A leucine on a helix of the target is the landmark of this site, where side chains from the framework and CDR2 of the starting nanobody converge. The target is a DUF2285 domain-containing protein from Pseudomonadota, possibly shown as a single domain.

Target sequence: MQVPVELDPDVADEAPSGPTITAYDEQHYVTYMRLLDASRDEADWTEAARIILHRDPATEEARTRHCWESHLARAQWLSKGGYRWILEQAIRKGL

Starting nanobody: QVQLVESGGGLVQAGGSLRLSCAASGRTSSVSAYGWFRQAPGKEREIVGAIFLRQGILYYADSVRGRVTISRDYAQNTVYLQMNSLKPEDTAVYYCAAILLVPIAGTDPLDVEAYWGQGTQVTVSS

All structures and effects on binding described here are computed, not measured. Numbering is sequential along each chain and follows no antibody scheme.

The landmark is target Leu87, covered by binder Phe37, Ile47, Ala50, Phe52 and Tyr59. CDR3 reaches from target Ile21 to Lys93. Each step makes swaps in the working design, the best nanobody so far.

## Step 1: Positions 32, 54 and 110

The swaps are p.Ser32Asp, p.Arg54Lys and p.Leu110Tyr. Ser32 grazes target Glu26, Arg54 forms a salt bridge with it, and Leu110 rests on target Ile21, Thr22 and Ala23. Together they weaken predicted affinity, and the starting design stays. The variant has no reliable placement. Aspartate may repel Glu26, or tyrosine may be too bulky for the leucine's seat.

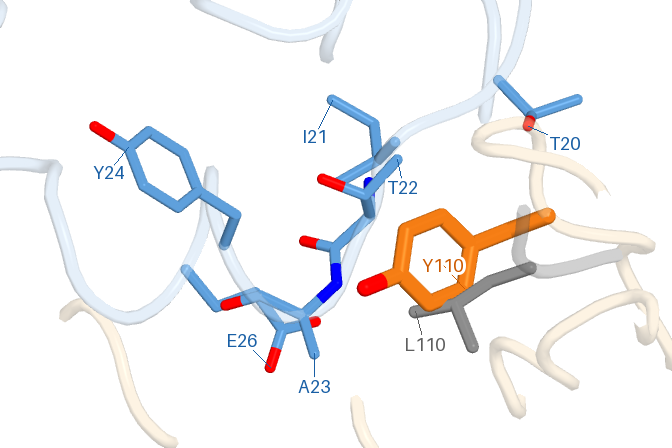
The p.Leu110Tyr swap on the earlier pose near target Ile21, Thr22 and Ala23, with the old side chain gray, the new one orange and target residues blue. These views use one predicted model apiece and draw its polar contacts as dashes; the text counts only contacts that most of the models share.

## Step 2: Positions 31, 104 and 109

This step combines p.Val31Ile, p.Ile104Ala and p.Pro109Glu. Val31 and Ile104 make no lasting contact, while Pro109 brushes target Thr20 and Thr22. Given these swaps, the model expects improved binding, and all are carried forward. Glu109 remains peripheral, but binder Gln55 gains a hydrogen bond to target Glu26, and binder Asp108 pairs backbone to backbone with target Ala23. Removing proline may let CDR3 settle more closely.

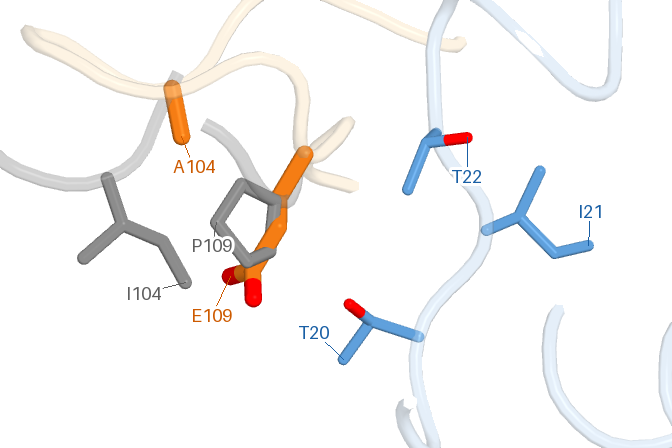
The p.Pro109Glu and p.Ile104Ala swaps, with target Thr20, Ile21 and Thr22.

## Step 3: Positions 31, 54 and 108

Next come p.Ile31Phe, p.Arg54Met and p.Asp108Leu. Ile31 has no regular partner, Arg54 lies against target Val3, Val5 and Tyr29 and hydrogen-bonds to the Val3 backbone, and Asp108 pairs with target Ala23. Predicted binding is far weaker than for the working design, with no dependable pose. Methionine cannot donate arginine's side-chain hydrogen bonds, one possible cause.

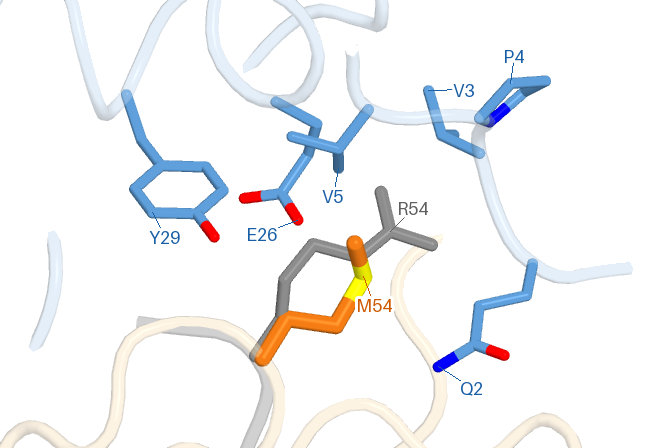
The p.Arg54Met swap on the earlier pose, near target Val3, Val5 and Tyr29.

## Step 4: Positions 50, 55 and 108

The swaps are p.Ala50Phe, p.Gln55Ile and p.Asp108Lys. Ala50 touches target Leu87, Gln55 bonds to target Glu26 beside Tyr29 and Tyr83, and Asp108 meets the backbone of target Ala23. The variant is predicted to be a much worse binder and is set aside. Its position is uncertain, but isoleucine cannot keep the bond to Glu26, and lysine reverses the charge at 108.

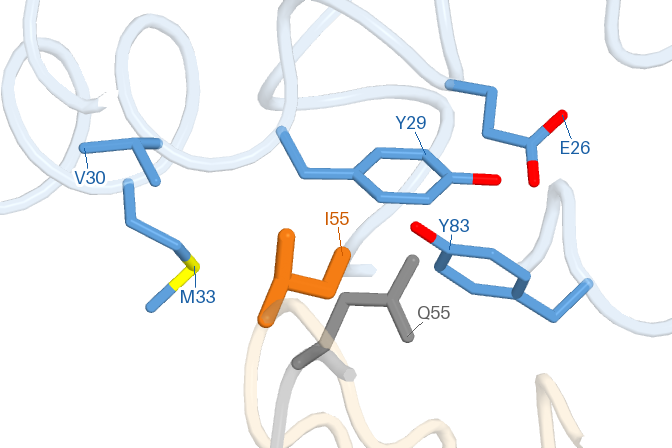
The p.Gln55Ile swap, with target Glu26, Tyr29 and Tyr83.

## Step 5: Positions 31 and 109

Here p.Ile31Val and p.Glu109Pro restore starting residues. Ile31 makes no consistent contact, and Glu109 skims target Thr20 to Thr22. Swapping them back is expected to give a weaker binder, so Ile31 and Glu109 stay. The pose shifts: Pro109 meets target Glu26 and Gln27, binder Gln55 loses target Glu26 and Tyr29, and binder Arg54 leaves target Val5. Ala104 alone therefore seems not to account for step 2.

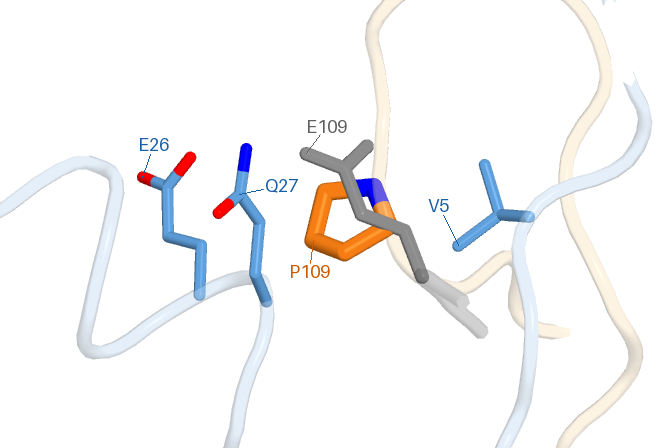
The p.Glu109Pro swap near target Glu26 and Gln27, with the old binder laid onto the new pose.

## Step 6: Positions 59 and 104

This step pairs p.Tyr59Phe with p.Ala104Ile. Tyr59 lies against target Arg84 and Leu87 and hydrogen-bonds to Arg84, while Ala104 has no steady partner. The pair improves predicted affinity and enters the working design. Phe59 keeps the packing without the hydrogen bond, and Ile104 finds no lasting contact. The hydroxyl appears dispensable here, but the contacts do not explain the gain.

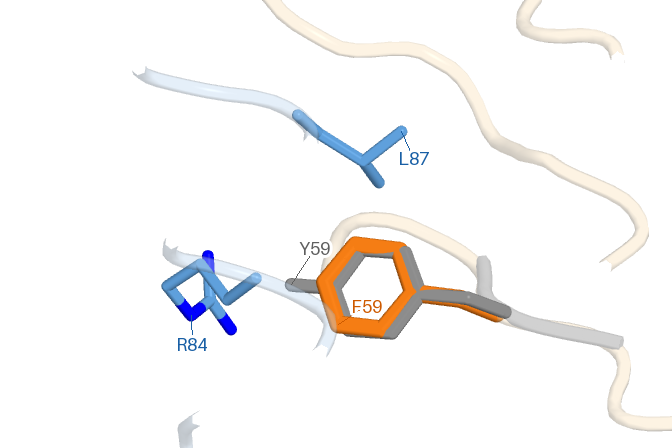
The p.Tyr59Phe swap, with target Arg84 and Leu87.

## Step 7: Positions 29, 110 and 114

The swaps are p.Ser29Ile, p.Leu110Asn and p.Ala114Leu. Ser29 grazes target Met1 and Gln2, Leu110 covers target Ile21 to Ala23 with a backbone bond to Ile21, and Ala114 touches target Ala90. The model expects greatly diminished binding and finds no convincing pose, so the swaps are dropped. Asparagine may be too polar for the leucine's patch, and a leucine at 114 may crowd the target helix.

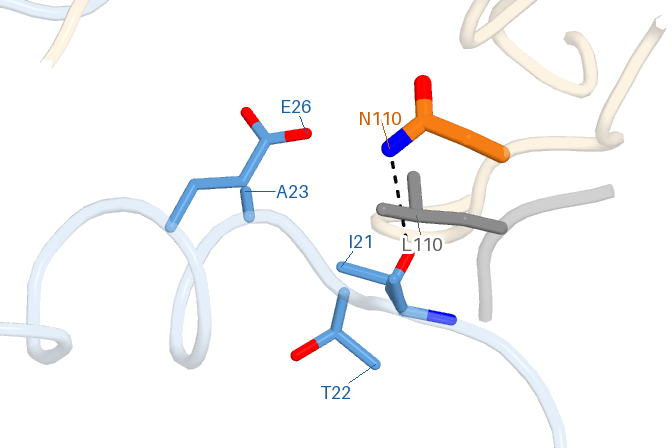
The p.Leu110Asn swap, with target Ile21, Thr22 and Ala23.

## Step 8: Positions 50, 59 and 112

Next are p.Ala50Phe, p.Phe59Ser and p.Val112Thr. Ala50 touches target Leu87, Phe59 covers target Arg84 and Leu87, and Val112 sits on target Ile86, Gln89 and Ala90. Computed binding strength is lower than for the working design, which stands.

Phe50 reaches target Tyr83, Arg84 and Leu87, while Ser59 loses steady contact. Binder Thr112 and Asp108 gain hydrogen bonds to target Lys93 and Thr22 respectively, but binder Ile99 and Trp116 leave target Ala90. The new bonds apparently do not repay the lost nonpolar packing.

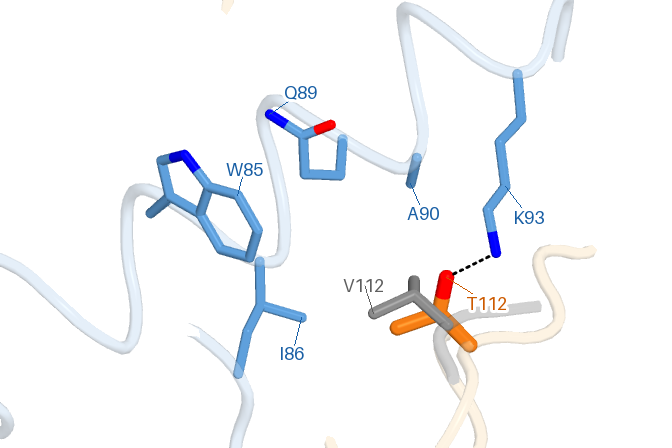
The p.Val112Thr swap, with target Ile86, Gln89, Ala90 and Lys93.

## Step 9: Positions 30, 110 and 111

This step makes p.Ser30Ile, p.Leu110Ala and p.Asp111Glu. Ser30 has no stable contact, Leu110 lies over target Ile21 to Ala23, and Asp111 forms a salt bridge with target Lys93. The variant is predicted to bind far worse and is not kept. No trustworthy pose emerges. Alanine removes most of the leucine's packing surface, and glutamate, though still acidic, may misplace the charge.

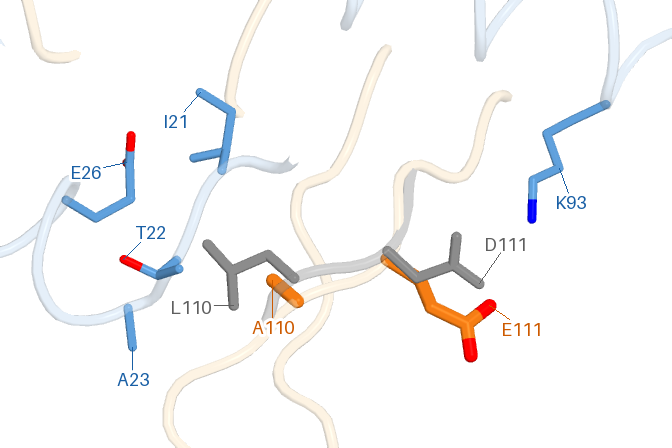
The p.Leu110Ala and p.Asp111Glu swaps on the earlier pose, near target Ile21 to Ala23 and Lys93.

## Step 10: Positions 50, 54 and 112

The swaps are p.Ala50Glu, p.Arg54Asn and p.Val112Thr. Ala50 meets target Leu87, Arg54 bridges to target Glu26 amid Gln2, Val5 and Tyr29, and Val112 contacts target Ile86, Gln89 and Ala90. Swapping these in is expected to leave a much weaker binder, so nothing changes. The pose is unresolved. Glutamate would put a charge against Leu87, and asparagine lacks arginine's reach and charge.

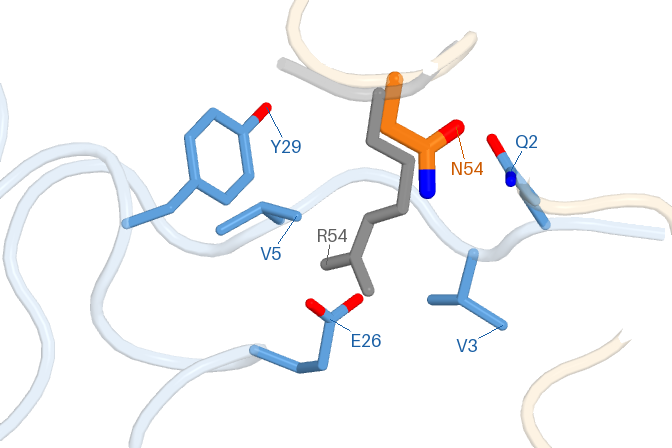
The p.Arg54Asn swap on the earlier pose, near target Gln2, Val5, Glu26 and Tyr29.

## Step 11: Positions 50, 101 and 112

Here the swaps are p.Ala50Tyr, p.Leu101His and p.Val112Asp. Ala50 rests on target Leu87, Leu101 on target Glu26 and Ile86, and Val112 on target Ile86, Gln89 and Ala90. They sharply weaken predicted affinity and are discarded. The model cannot place the variant with confidence, plausibly because polar groups now face the helix's nonpolar surface.

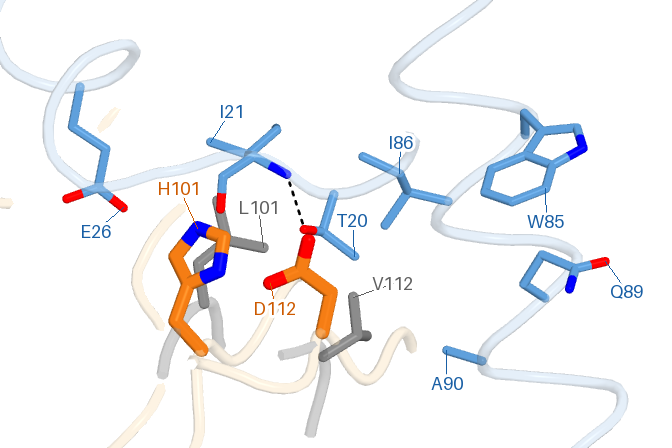
The p.Val112Asp and p.Leu101His swaps, with target Glu26, Ile86, Gln89 and Ala90.

## Step 12: Positions 30, 52 and 59

This step combines p.Ser30Gly, p.Phe52Val and p.Phe59Tyr. Ser30 has no regular partner, Phe52 spans target Tyr83, Ile86 and Leu87, and Phe59 lies on target Arg84 and Leu87. The model expects greatly improved binding, and the variant becomes the working design.

Gly30 brushes target Gln2, Val52 keeps only target Tyr83, and Tyr59 regains its bond to target Arg84 and reaches Gly81. Binder Gln55 now hydrogen-bonds to target Tyr83, while binder Ile47 and Ile99 gain target Ile91 and Ile86 respectively. Lost are the salt bridge from binder Arg54 to target Glu26, the backbone bond from binder Leu110 to target Ile21, and the contact of binder Val112 with target Ala90. The smaller valine may let its neighbours close on the helix, although no swap is tested alone.

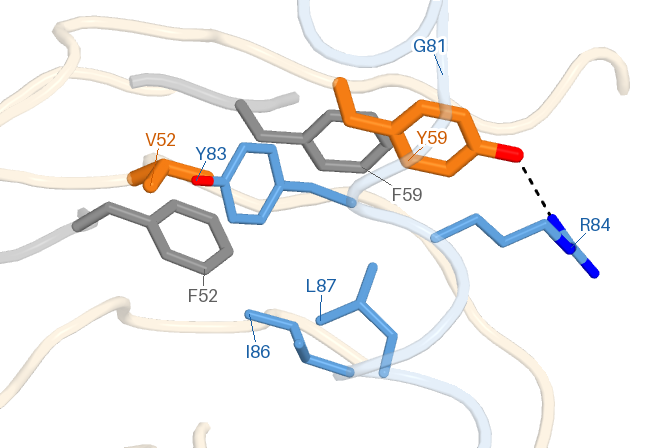
The p.Phe59Tyr and p.Phe52Val swaps, with target Gly81, Tyr83, Arg84, Ile86 and Leu87.

## Step 13: Positions 99, 110 and 111

The swaps are p.Ile99Ser, p.Leu110Ile and p.Asp111Arg. Ile99 contacts target Ile86 and Ala90, Leu110 covers target Ile21 to Ala23, and Asp111 pairs with target Lys93. Predicted binding falls far below that of the working design, with no credible pose. Arginine would bring like charge to Lys93, and serine would leave the helix less covered.

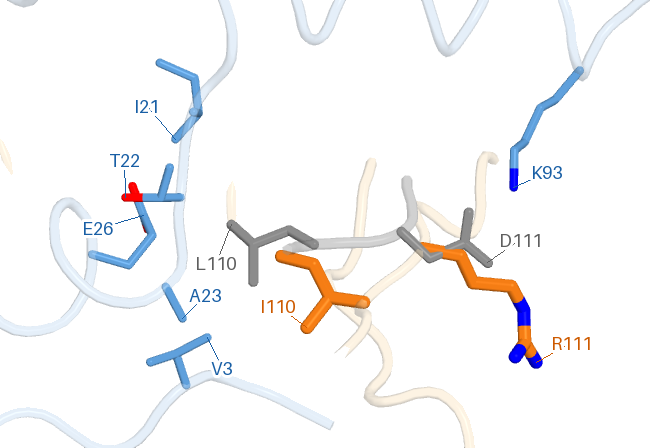
The p.Leu110Ile and p.Asp111Arg swaps on the earlier pose, near target Ile21 to Ala23 and Lys93.

## Step 14: Positions 102, 110 and 114

Next come p.Val102Arg, p.Leu110Gly and p.Ala114Val. Val102 grazes target Met1, Leu110 sits on target Ile21 to Ala23, and Ala114 faces target Ala90. The variant is predicted to be a far poorer binder and is set aside. It has no settled placement. Glycine removes the leucine's side chain and may loosen CDR3, while valine may be too large against Ala90.

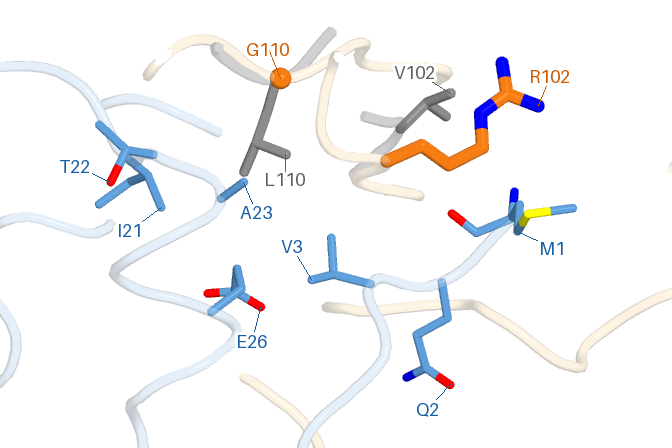
The p.Leu110Gly and p.Val102Arg swaps on the earlier pose, near target Met1 and Ile21 to Ala23.

## Step 15: Positions 54, 57 and 102

This step makes p.Arg54Ser, p.Ile57Leu and p.Val102Leu. Arg54 lies against target Tyr29 and hydrogen-bonds to target Gln2 and the Val3 backbone. Ile57 touches target Ser79 and Tyr83, and Val102 skims target Met1. These swaps are expected to leave a much weaker binder and are not retained. No reliable pose is found. Serine is probably too short to keep arginine's bonds, though the other swaps may contribute.

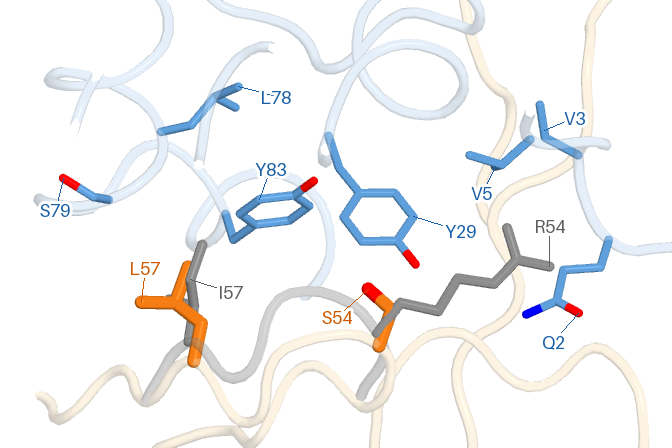
The p.Arg54Ser and p.Ile57Leu swaps on the earlier pose, near target Gln2, Val3, Tyr29, Ser79 and Tyr83.

## Step 16: Positions 57 and 99

The swaps are p.Ile57Leu and p.Ile99Val. Ile57 rests on target Ser79 and Tyr83, and Ile99 on target Ile86 and Ala90. The pair greatly weakens predicted affinity, and the working design stays. Although both swaps are conservative, the pose becomes uncertain, suggesting that exact side-chain shape matters at one or both positions.

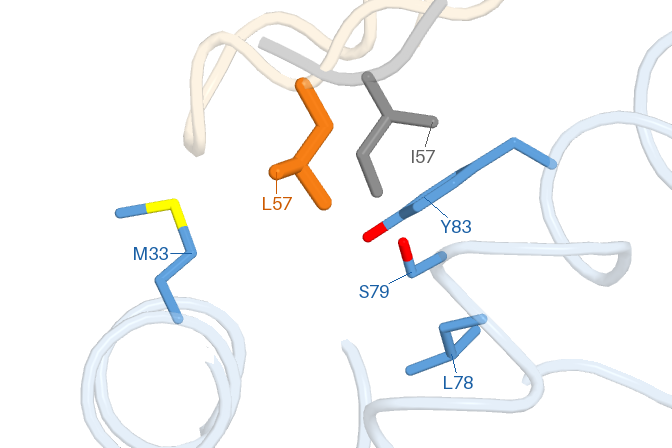
The p.Ile57Leu swap, with target Ser79 and Tyr83.

## What the predictions favor

The best design is that of step 12, with a confidently modelled interface and far better predicted binding than the start. Its net swaps are p.Ser30Gly, p.Val31Ile, p.Phe52Val and p.Pro109Glu.

Final nanobody: QVQLVESGGGLVQAGGSLRLSCAASGRTSGISAYGWFRQAPGKEREIVGAIVLRQGILYYADSVRGRVTISRDYAQNTVYLQMNSLKPEDTAVYYCAAILLVPIAGTDELDVEAYWGQGTQVTVSS

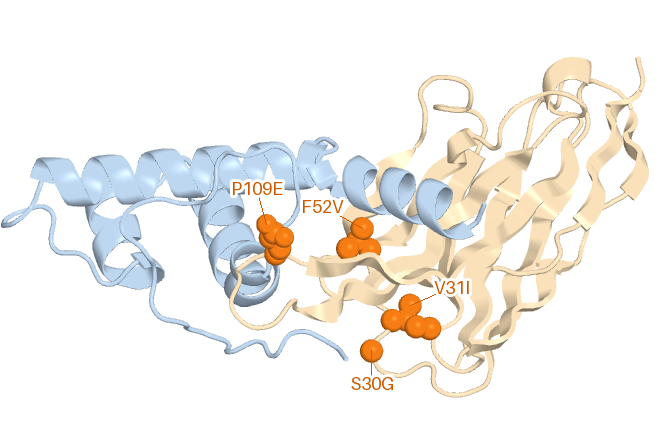
The final complex, with the target pale blue, the binder pale orange and side chains that differ from the start as orange spheres.

The predictions favor close nonpolar cover of target Tyr83, Ile86, Leu87, Ala90 and Ile91. Binder Phe37, Ile47, Ile57, Ile99, Leu101 and Trp116 supply it, alongside small residues at 50, 52 and 114 and an aromatic ring at 59, preferably tyrosine bonded to target Arg84. Binder Val112 adds packing on target Trp85 and Gln89, and Leu110 covers target Ile21 to Ala23.

Around this core, they favor long or precisely placed polar groups. Binder Arg54 reaches target Gln2 and Val3, Gln55 bonds to target Glu26 and Tyr83, Asp108 holds target Thr22 to Tyr24, and Asp111 pairs with target Lys93.

Because the swaps came in groups, the cautions apply to combinations more firmly than to single residues. The predictions argue against replacing binder Arg54 or Leu110, enlarging Ala50 or Ala114, reversing the charge at 108 or 111, restoring Val31 with Pro109, and putting polar side chains against the nonpolar face of the target helix.